The starting design was a 78-residue minibinder against the bacterial tRNA threonylcarbamoyladenosine biosynthesis protein TsaE.

Target sequence: MATFISHSPAETELLGERWGRDATRGLVIALSGDLGAGKTQLVKGVARGLGVTVRVHSPTFTLVNEYGGGRLKLFHLDLYRLETAAQIHSAGIEEFLQPDGVAVIEWAERLEDGGWKMEDGKVRKVRINIISETERRIDYEDFGV

Starting design: MSEMERLQEVARELDEFIASKTEEPLLPFFKHEPAEAIVVFLKELYEEARRFVEGTGKGRLKVLREDGEYIRLRIVLN

Predicted starting complex, target first:
Amino acid sequence: MATFISHSPAETELLGERWGRDATRGLVIALSGDLGAGKTQLVKGVARGLGVTVRVHSPTFTLVNEYGGGRLKLFHLDLYRLETAAQIHSAGIEEFLQPDGVAVIEWAERLEDGGWKMEDGKVRKVRINIISETERRIDYEDFGV
Amino acid sequence: MSEMERLQEVARELDEFIASKTEEPLLPFFKHEPAEAIVVFLKELYEEARRFVEGTGKGRLKVLREDGEYIRLRIVLN
């Protein structure tokens, strides 16, 4: 378990950038945290660290965005719309849980509701907690080989 | 507007249409290079969705497959 205290969106993006530079094929970054905690800022950092040049958008509408052009493919998932285990299983997202690239999953706690064990693959589990208007506590732990 | 932005526009308009009919969300998948958009929703809404998208003049829906109660389609721009 590691902890990072971010004092701004820019610091959150810099953390993500470090993770993107160091990521290896098959990594899943599973993000949890309340709306507005900075999950998308972290994803923008990861994309930058991978060298993805296409603008990463807030994905509230979108289930999956696949970005190329970087060192590895980036699969950005947002599970906000998926509320039940049946919806999660029918969404057809299993291939992104062992990605041919790097997957970043917002609202990843929804996967546990669907019975997925995140520790079965190469996973960085991340929780972003709001401390104040400008500060976030980012706790993370790696699982798998 | 870029090809991806046009695909997203059609997907968003379709999402609003689907939301007017059911609480089951439309699920969009975008690939950015090359630009591709796939949508999944309840197959019972396919004919209405097809007519809606064609009625926009912006595109059409190509059926890829059916999975249980759901249908998977590619958005094809005009």
């Amino acid at each position: 378990m590691a902890t990072f205290i971010s004092h701004s969106p820019a610091e959150t993006e810099l953390l993500g950038e470090r993770w993107g530079r160091d990521a290896t094929r098959g990594l899943v970054i599973a993000l949890s945290g309340d709306l507005g905690a900075g999950k998308t800022q972290l994803v923008k950092g990861v994309a930058r660290g991978l060298g993805v040049t296409v603008r990463v958008h807030s994905p509230t509408f979108t289930l999956v965005n696949e970005y190329g052009g970087g060192r590895l493919k980036l699969f950005h998932l947002d599970l906000y719309r998926l509320e039940t285990a049946a919806q999660i299983h029918s969404a057809g997202i299993e291939e992104f849980l062992q990605p041919d690239g790097v997957a970043v999953i917002e609202w990843a706690e929804r996967l546990e509701d669907g019975g997925w064990k995140m520790e079965d693959g190469k996973v960085r589990k991340v929780r972003i907690n709001i401390i104040s208007e400008t500060e976030r506590r980012i706790d993370y732990e790696d699982f798998g080989v | 507007m870029s090809e991806m932005e046009r695909l997203q526009e059609v997907a968003r308009e379709l999402d609003e249409f689907i939301a007017s009919k059911t609480e089951e969300p439309l699920l969009p998948f975008f690939k950015h290079e090359p630009a591709e958009a796939i949508v999944v929703f309840l197959k019972e809404l396919y004919e209405e969705a097809r007519r809606f998208v064609e009625g926009t003049g912006k595109g059409r829906l190509k059926v890829l497959r059916e999975d249980g109660e759901y249908i998977r389609l590619r958005i094809v721009l005009n």

All structures and outcomes here were computed, not measured, and real binding may differ.

The binder's first strand lay alongside a target strand, with P28, F30 and the adjoining loop residue H32 making backbone hydrogen bonds to the target's L63, V64 and E66. The binder's A11, R12 and D15, in helix 1, gathered around F61 in a target loop, and D15 formed a salt bridge with target R81. Binder L27 rested on a hydrophobic patch made of the target's L63, L82 and A91.

## Step 1: E24D/Y70S

If tested, E24D/Y70S was expected to come out far behind the starting design. Binder E24, in a loop, had only grazed target Q87, while Y70 in strand 4 had rested on target S90. The variant could not be placed reliably. Losing the tyrosine ring may have mattered, but the effects of the replacements could not be separated.

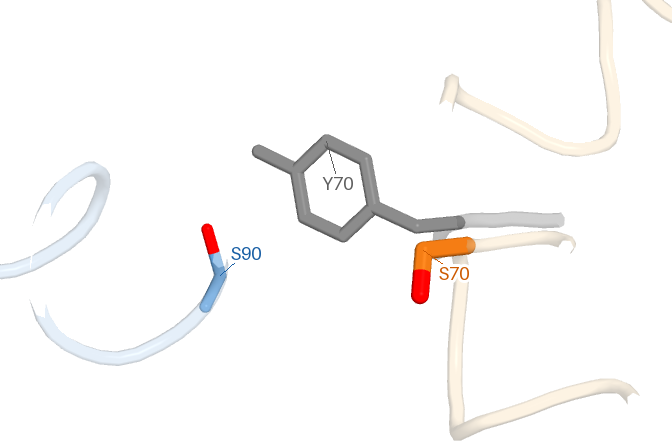
Y70S near target S90, overlaid on the earlier pose, with the old side chain gray, the new one orange and the target blue. Throughout, dashed lines are the polar contacts of just the one model drawn; only those that persist from model to model count as bonds in the text.

## Step 2: R12A/F30H

Compared with the current lead, still the starting design, R12A/F30H showed a large loss of predicted affinity. Binder R12 and F30 had both pressed against target F61, and F30 had also touched T62. No dependable bound arrangement emerged. A much shorter side chain and a more polar ring plausibly left F61 poorly covered.

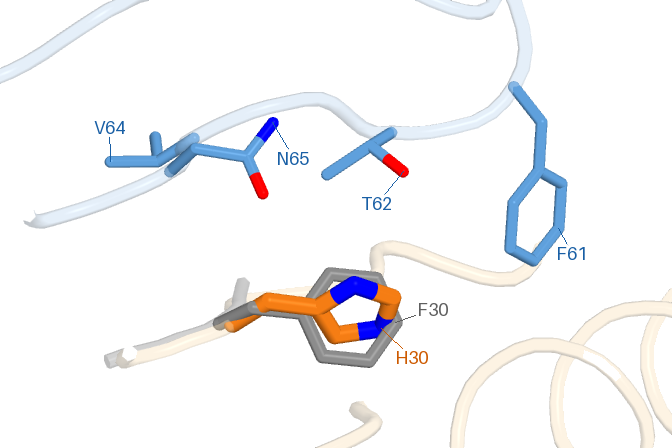
F30H beside target F61, T62, V64 and N65.

## Step 3: D15E/E33L

For the D15E/E33L variant, modelled affinity declined steeply from the current lead. Binder D15 had contacted target F61 and R81, and loop residue E33 had lain against target V54. Glutamate keeps aspartate's charge but reaches farther, while leucine removes a charge. With the variant's placement uncertain, the contacts did not reveal which mattered.

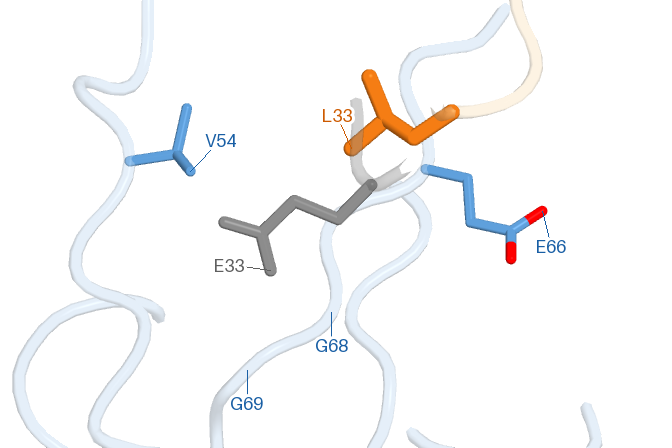
E33L overlaid on the earlier pose, near target V54, E66, G68 and G69.

## Step 4: D15E/K31H

Set against the current lead, D15E/K31H was predicted to be a much weaker binder. Binder K31 in strand 1 had lain against the oppositely charged target E66, whereas histidine is mostly neutral. Again there was no convincing fit. The recurrence of D15E suggested that length matters beside target R81, although that replacement was never tried alone.

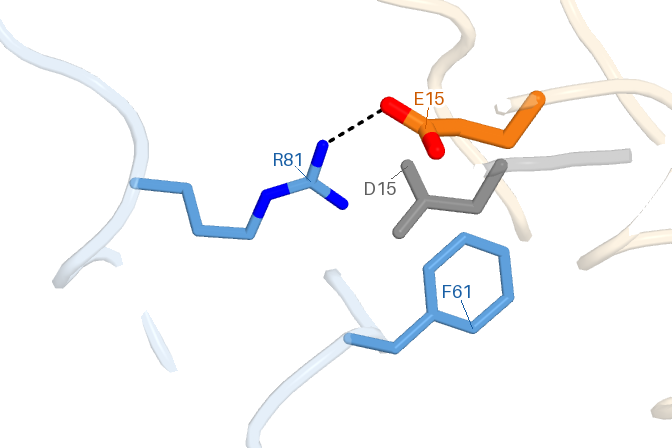
D15E with target F61 and R81.

## Step 5: K31E

The K31E variant lost predicted affinity relative to the current lead. The binder's new glutamate still touched target E66, but now brought like charges together. Repulsion was the likely cause, apparently outweighing a new hydrogen bond from binder E24 to target Q87.

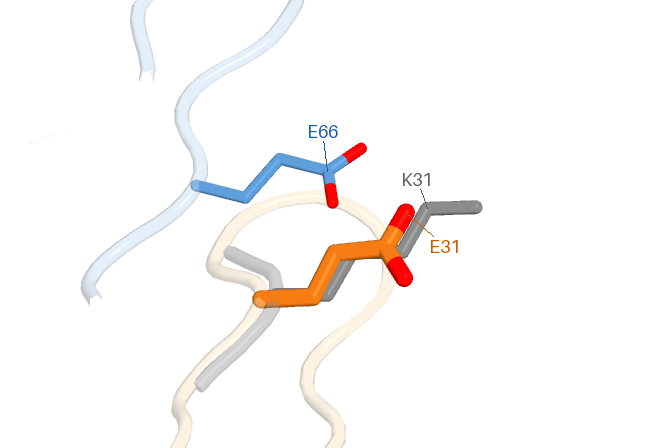
K31E next to target E66.

## Step 6: E24P/P28A

In a test, E24P/P28A would be expected to finish ahead of the current lead, and both replacements were carried forward. Binder P24 made no lasting target contact. A28 kept proline's contact with target F61 and its backbone bonds to L63 and V64, but no longer touched T62, and binder L26 came away from F61.

These contacts did not explain the gain. Proline may have usefully stiffened the loop at position 24, while its removal from position 28 may have eased strand pairing.

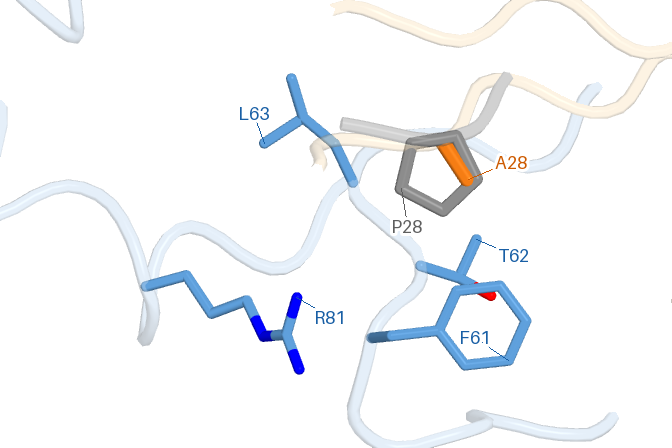
P28A among target F61, T62, L63 and R81.

## Step 7: L27F/V40M

In comparison to the current lead, the binder carrying L27F/V40M showed a gain in computed affinity, and both replacements were kept. Binder F27 retained target L63 and L82, gave up A91, and reached R81 and Q87. In strand 2, where valine had made no lasting contact, M40 extended to target S90 and A91. New hydrogen bonds also joined binder D67 to target S90 and binder Y70 to target Q87.

Together, the larger hydrophobic side chains probably filled the space against the target helix more completely.

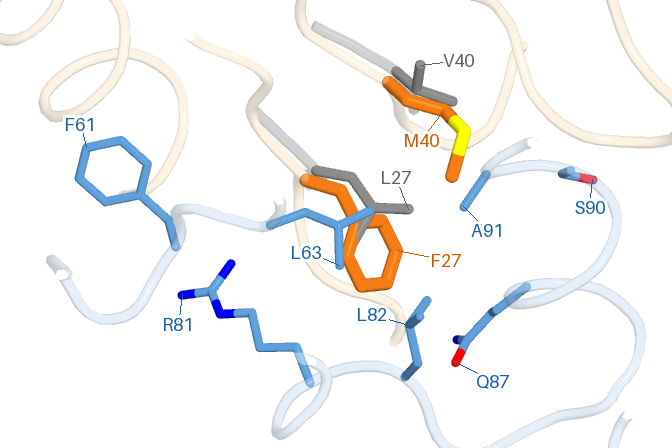
L27F/V40M with target L63, R81, L82, Q87, S90 and A91.

## Step 8: H32S/E33I

For H32S/E33I, predicted affinity fell far below that of the current lead. Binder H32 had hydrogen-bonded to target N65 and leaned on Y67, while E33 had only brushed target V54, G68 and G69. The variant found no trustworthy position. Losing the more engaged histidine seemed the likelier cause, though isoleucine may have contributed.

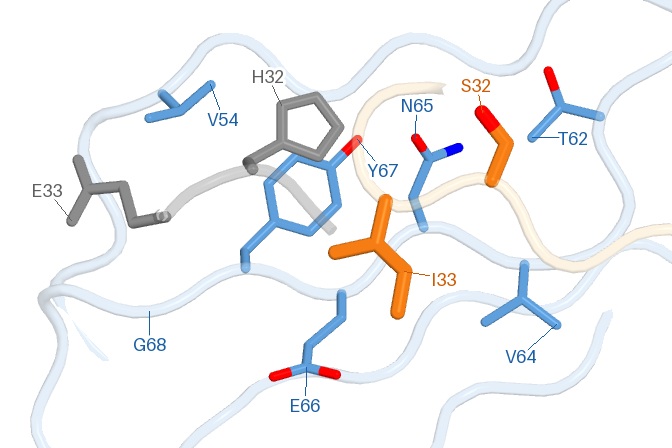
H32S/E33I overlaid on the earlier pose, near target V54, N65, E66 and Y67.

## Step 9: D67N

The D67N variant, set against the current lead, was modelled as a roughly equivalent binder and was not adopted. Binder D67 in strand 3 had touched target S90 and made a backbone hydrogen bond to it. Asparagine merely skimmed H89 and S90, suggesting that neither that bond nor the charge contributed much.

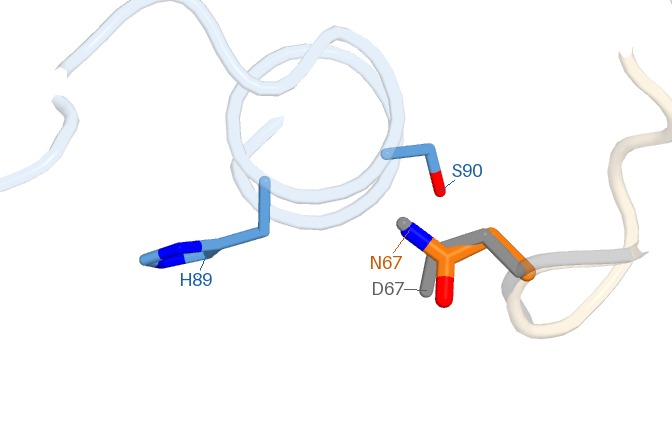
D67N beside target H89 and S90.

## Step 10: F27Q/M40V

The F27Q/M40V variant was predicted to lose affinity against the current lead. Binder Q27 touched target L63, L82 and A91 but not R81 or Q87, and V40 fell short of the target. Hydrogen bonds to target F61, Q87 and S90 also disappeared. A polar amide is probably a poor partner for the target's leucines, though both replacements removed contacts.

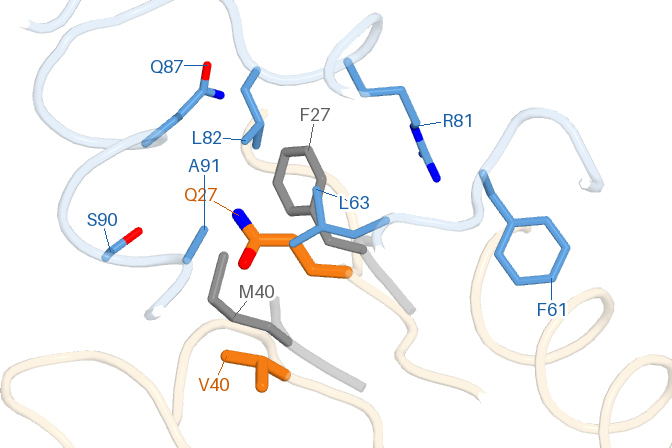
F27Q/M40V with target L63, R81, L82, Q87, S90 and A91.

## Step 11: D15F/D67L

If tested, D15F/D67L was expected to trail the current lead by a wide margin. No reliable complex was obtained. Phenylalanine could not reproduce binder D15's salt bridge to target R81, and it added bulk beside F61. Since D67N had loosened the hold on target S90 at little cost, position 15 was the stronger suspect, although leucine might behave differently from asparagine.

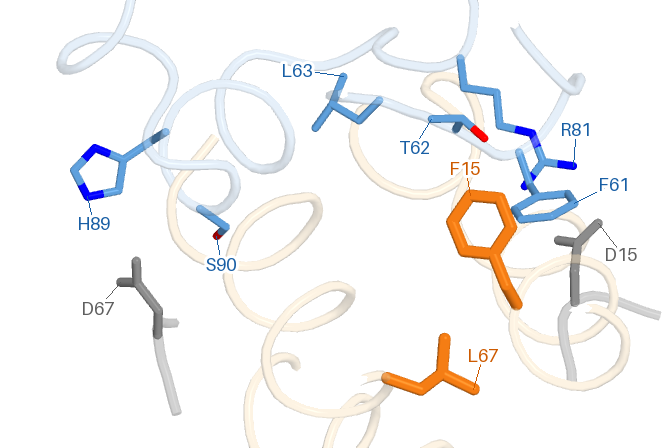
D15F/D67L overlaid on the earlier pose, near target F61, R81, H89 and S90.

## Step 12: L26Y/F29V

Compared with the current lead, L26Y/F29V showed a large loss of modelled affinity. In the binder's loop, Y26 contacted target F61 and R81 as leucine had. In strand 1, however, F29 had spanned target L63, V64 and A91, and valine reached only V64. Binder F27 also lost target Q87, though P25 picked it up. Poorer coverage of the hydrophobic surface was the likeliest explanation.

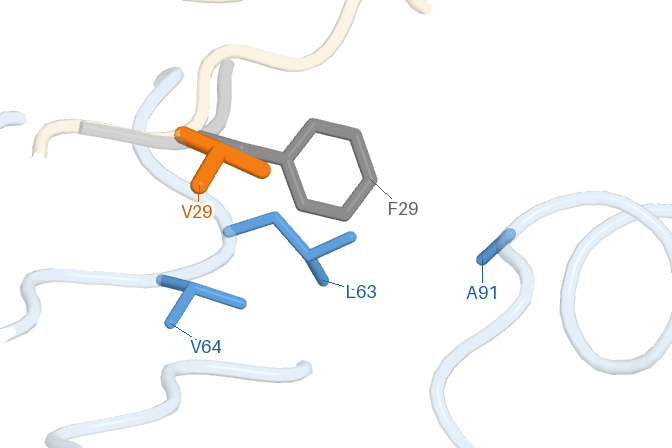
F29V with target L63, V64 and A91.

## Step 13: F27Q

For F27Q alone, computed affinity declined sharply from the current lead. The binder's ring had covered target L63, R81, L82 and Q87, and with glutamine there the binder could not be positioned with confidence. This supported a need for a large nonpolar side chain. The contacts did not explain why the loss had been milder alongside M40V.

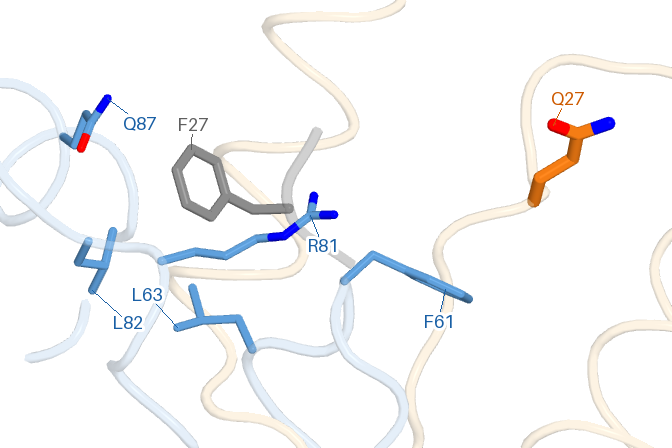
F27Q overlaid on the earlier pose, among target F61, L63, R81, L82 and Q87.

## Step 14: F27Y/H32S

Set against the current lead, F27Y/H32S was a far weaker binder in the prediction. Binder Y27 kept target L63, R81 and L82 but lost Q87. Binder S32 still bonded to target E66 and touched Y67, but lost N65, and binder F29 slipped off target A91. Either the added hydroxyl at position 27 or the missing histidine ring could have been responsible.

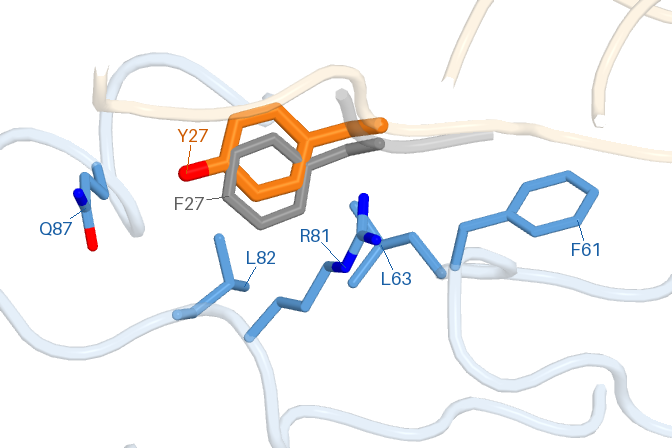
F27Y among target F61, L63, R81, L82 and Q87.

## Step 15: F29I/M40V

The F29I/M40V variant lost modelled affinity relative to the current lead. Binder I29 held target V64 but released L63 and A91, while V40 only grazed S90. Hydrogen bonds to target F61, Q87 and S90 were lost as well. Isoleucine and valine generally suit strands, but here they seemed too short to span the gap.

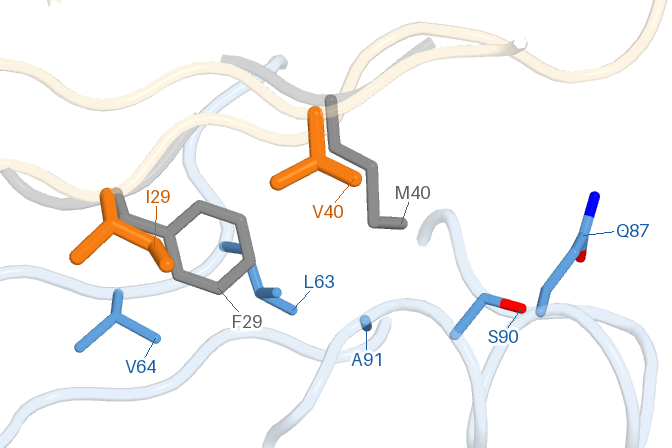
F29I/M40V with target L63, V64, Q87, S90 and A91.

## Step 16: A28F

In a test, A28F would be expected to come out ahead of the current lead, and it was carried forward. Binder F28 lay against target F61, as alanine had, and kept the backbone bonds to L63 and V64. Its ring probably offered F61 a broader nonpolar surface. The hydrogen bonds from binder D67 and Y70 to target S90 and Q87 disappeared, suggesting that they were dispensable.

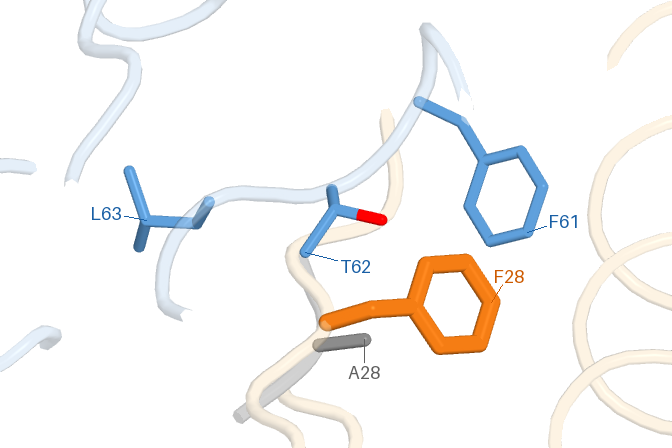
A28F beside target F61, T62 and L63.

## Step 17: F29L/H32Y

In comparison to the current lead, F29L/H32Y showed a large drop in predicted affinity. Binder Y32 preserved histidine's contacts and added target V54, whereas L29 kept V64 but lost L63 and A91. Nearby, binder F27 left target R81 and L82, and binder L26 traded its bond to R81 for contacts with L82, Q87 and S90. Losing the ring at position 29 may have unsettled this stretch, although H32Y was not assessed alone.

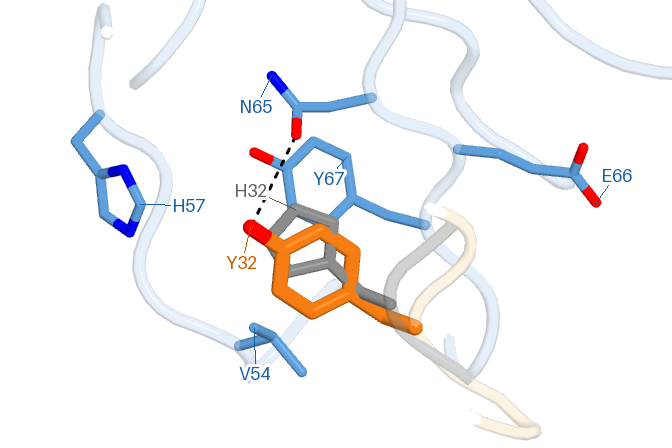
H32Y with target V54, H57, N65, E66 and Y67.

## Step 18: R12Q/F27V

For R12Q/F27V, expected affinity fell far below that of the current lead. Binder Q12 still touched target F61, but V27 retained only L63 from phenylalanine's partners. Binder F29 lost target A91, and M40 and R72 lost their contacts with S90. The pattern pointed to an underfilled site at position 27, without ruling out a cost from R12Q.

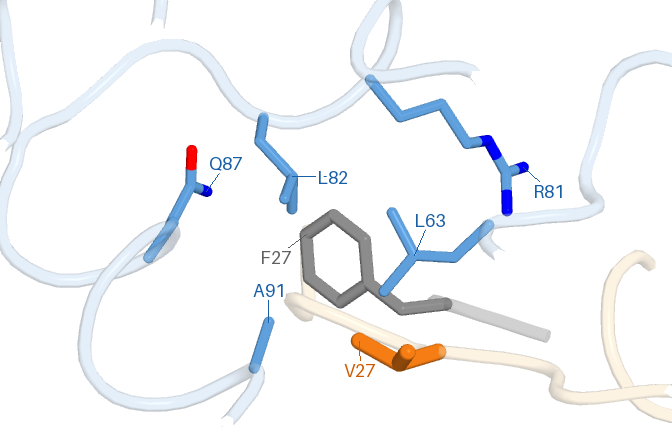
F27V with target L63, R81, L82, Q87 and A91.

## The final design and what the target wants

The best design was the lead from step 16. It differed from the start by E24P/L27F/P28F/V40M and was predicted to bind far better, with a confidently modelled interface.

Final design: MSEMERLQEVARELDEFIASKTEPPLFFFFKHEPAEAIVMFLKELYEEARRFVEGTGKGRLKVLREDGEYIRLRIVLN

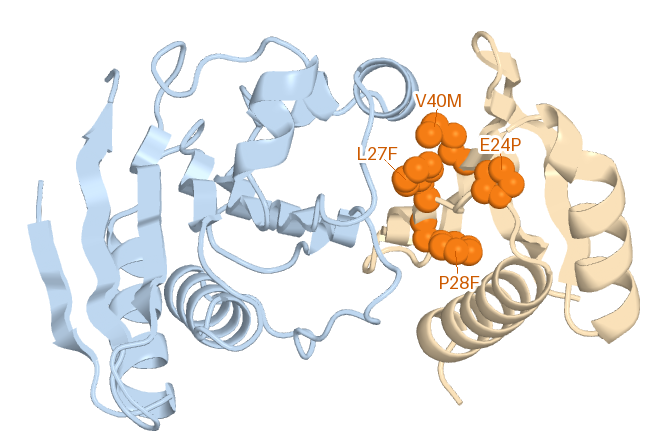
The final complex, with the target pale blue, the binder pale orange and the side chains changed from the start as orange spheres.

The predictions favored a binder strand paired with the target backbone from L63 to E66 and carrying phenylalanines at positions 27 to 30. Binder F28 and F30 met target F61, helped by helix 1, while F27 and F29 together covered target L63, V64, L82 and A91. Binder M40 reached the target helix and P24 sat in the loop before the strand, but both arrived with other replacements, so their individual benefit remained unproven.

Around this core, the predictions favored keeping the binder's short acidic D15 near target R81, positive K31 beside E66, and H32 against N65 and Y67, although the evidence for positions 15 and 32 came only from paired replacements. The hydrogen bonds from binder D67 and Y70 appeared to matter little. The predictions disfavored a negative charge at binder position 31 and glutamine at 27 and, in paired replacements, smaller aliphatic side chains at 27 or 29, histidine at 30 and serine at 32.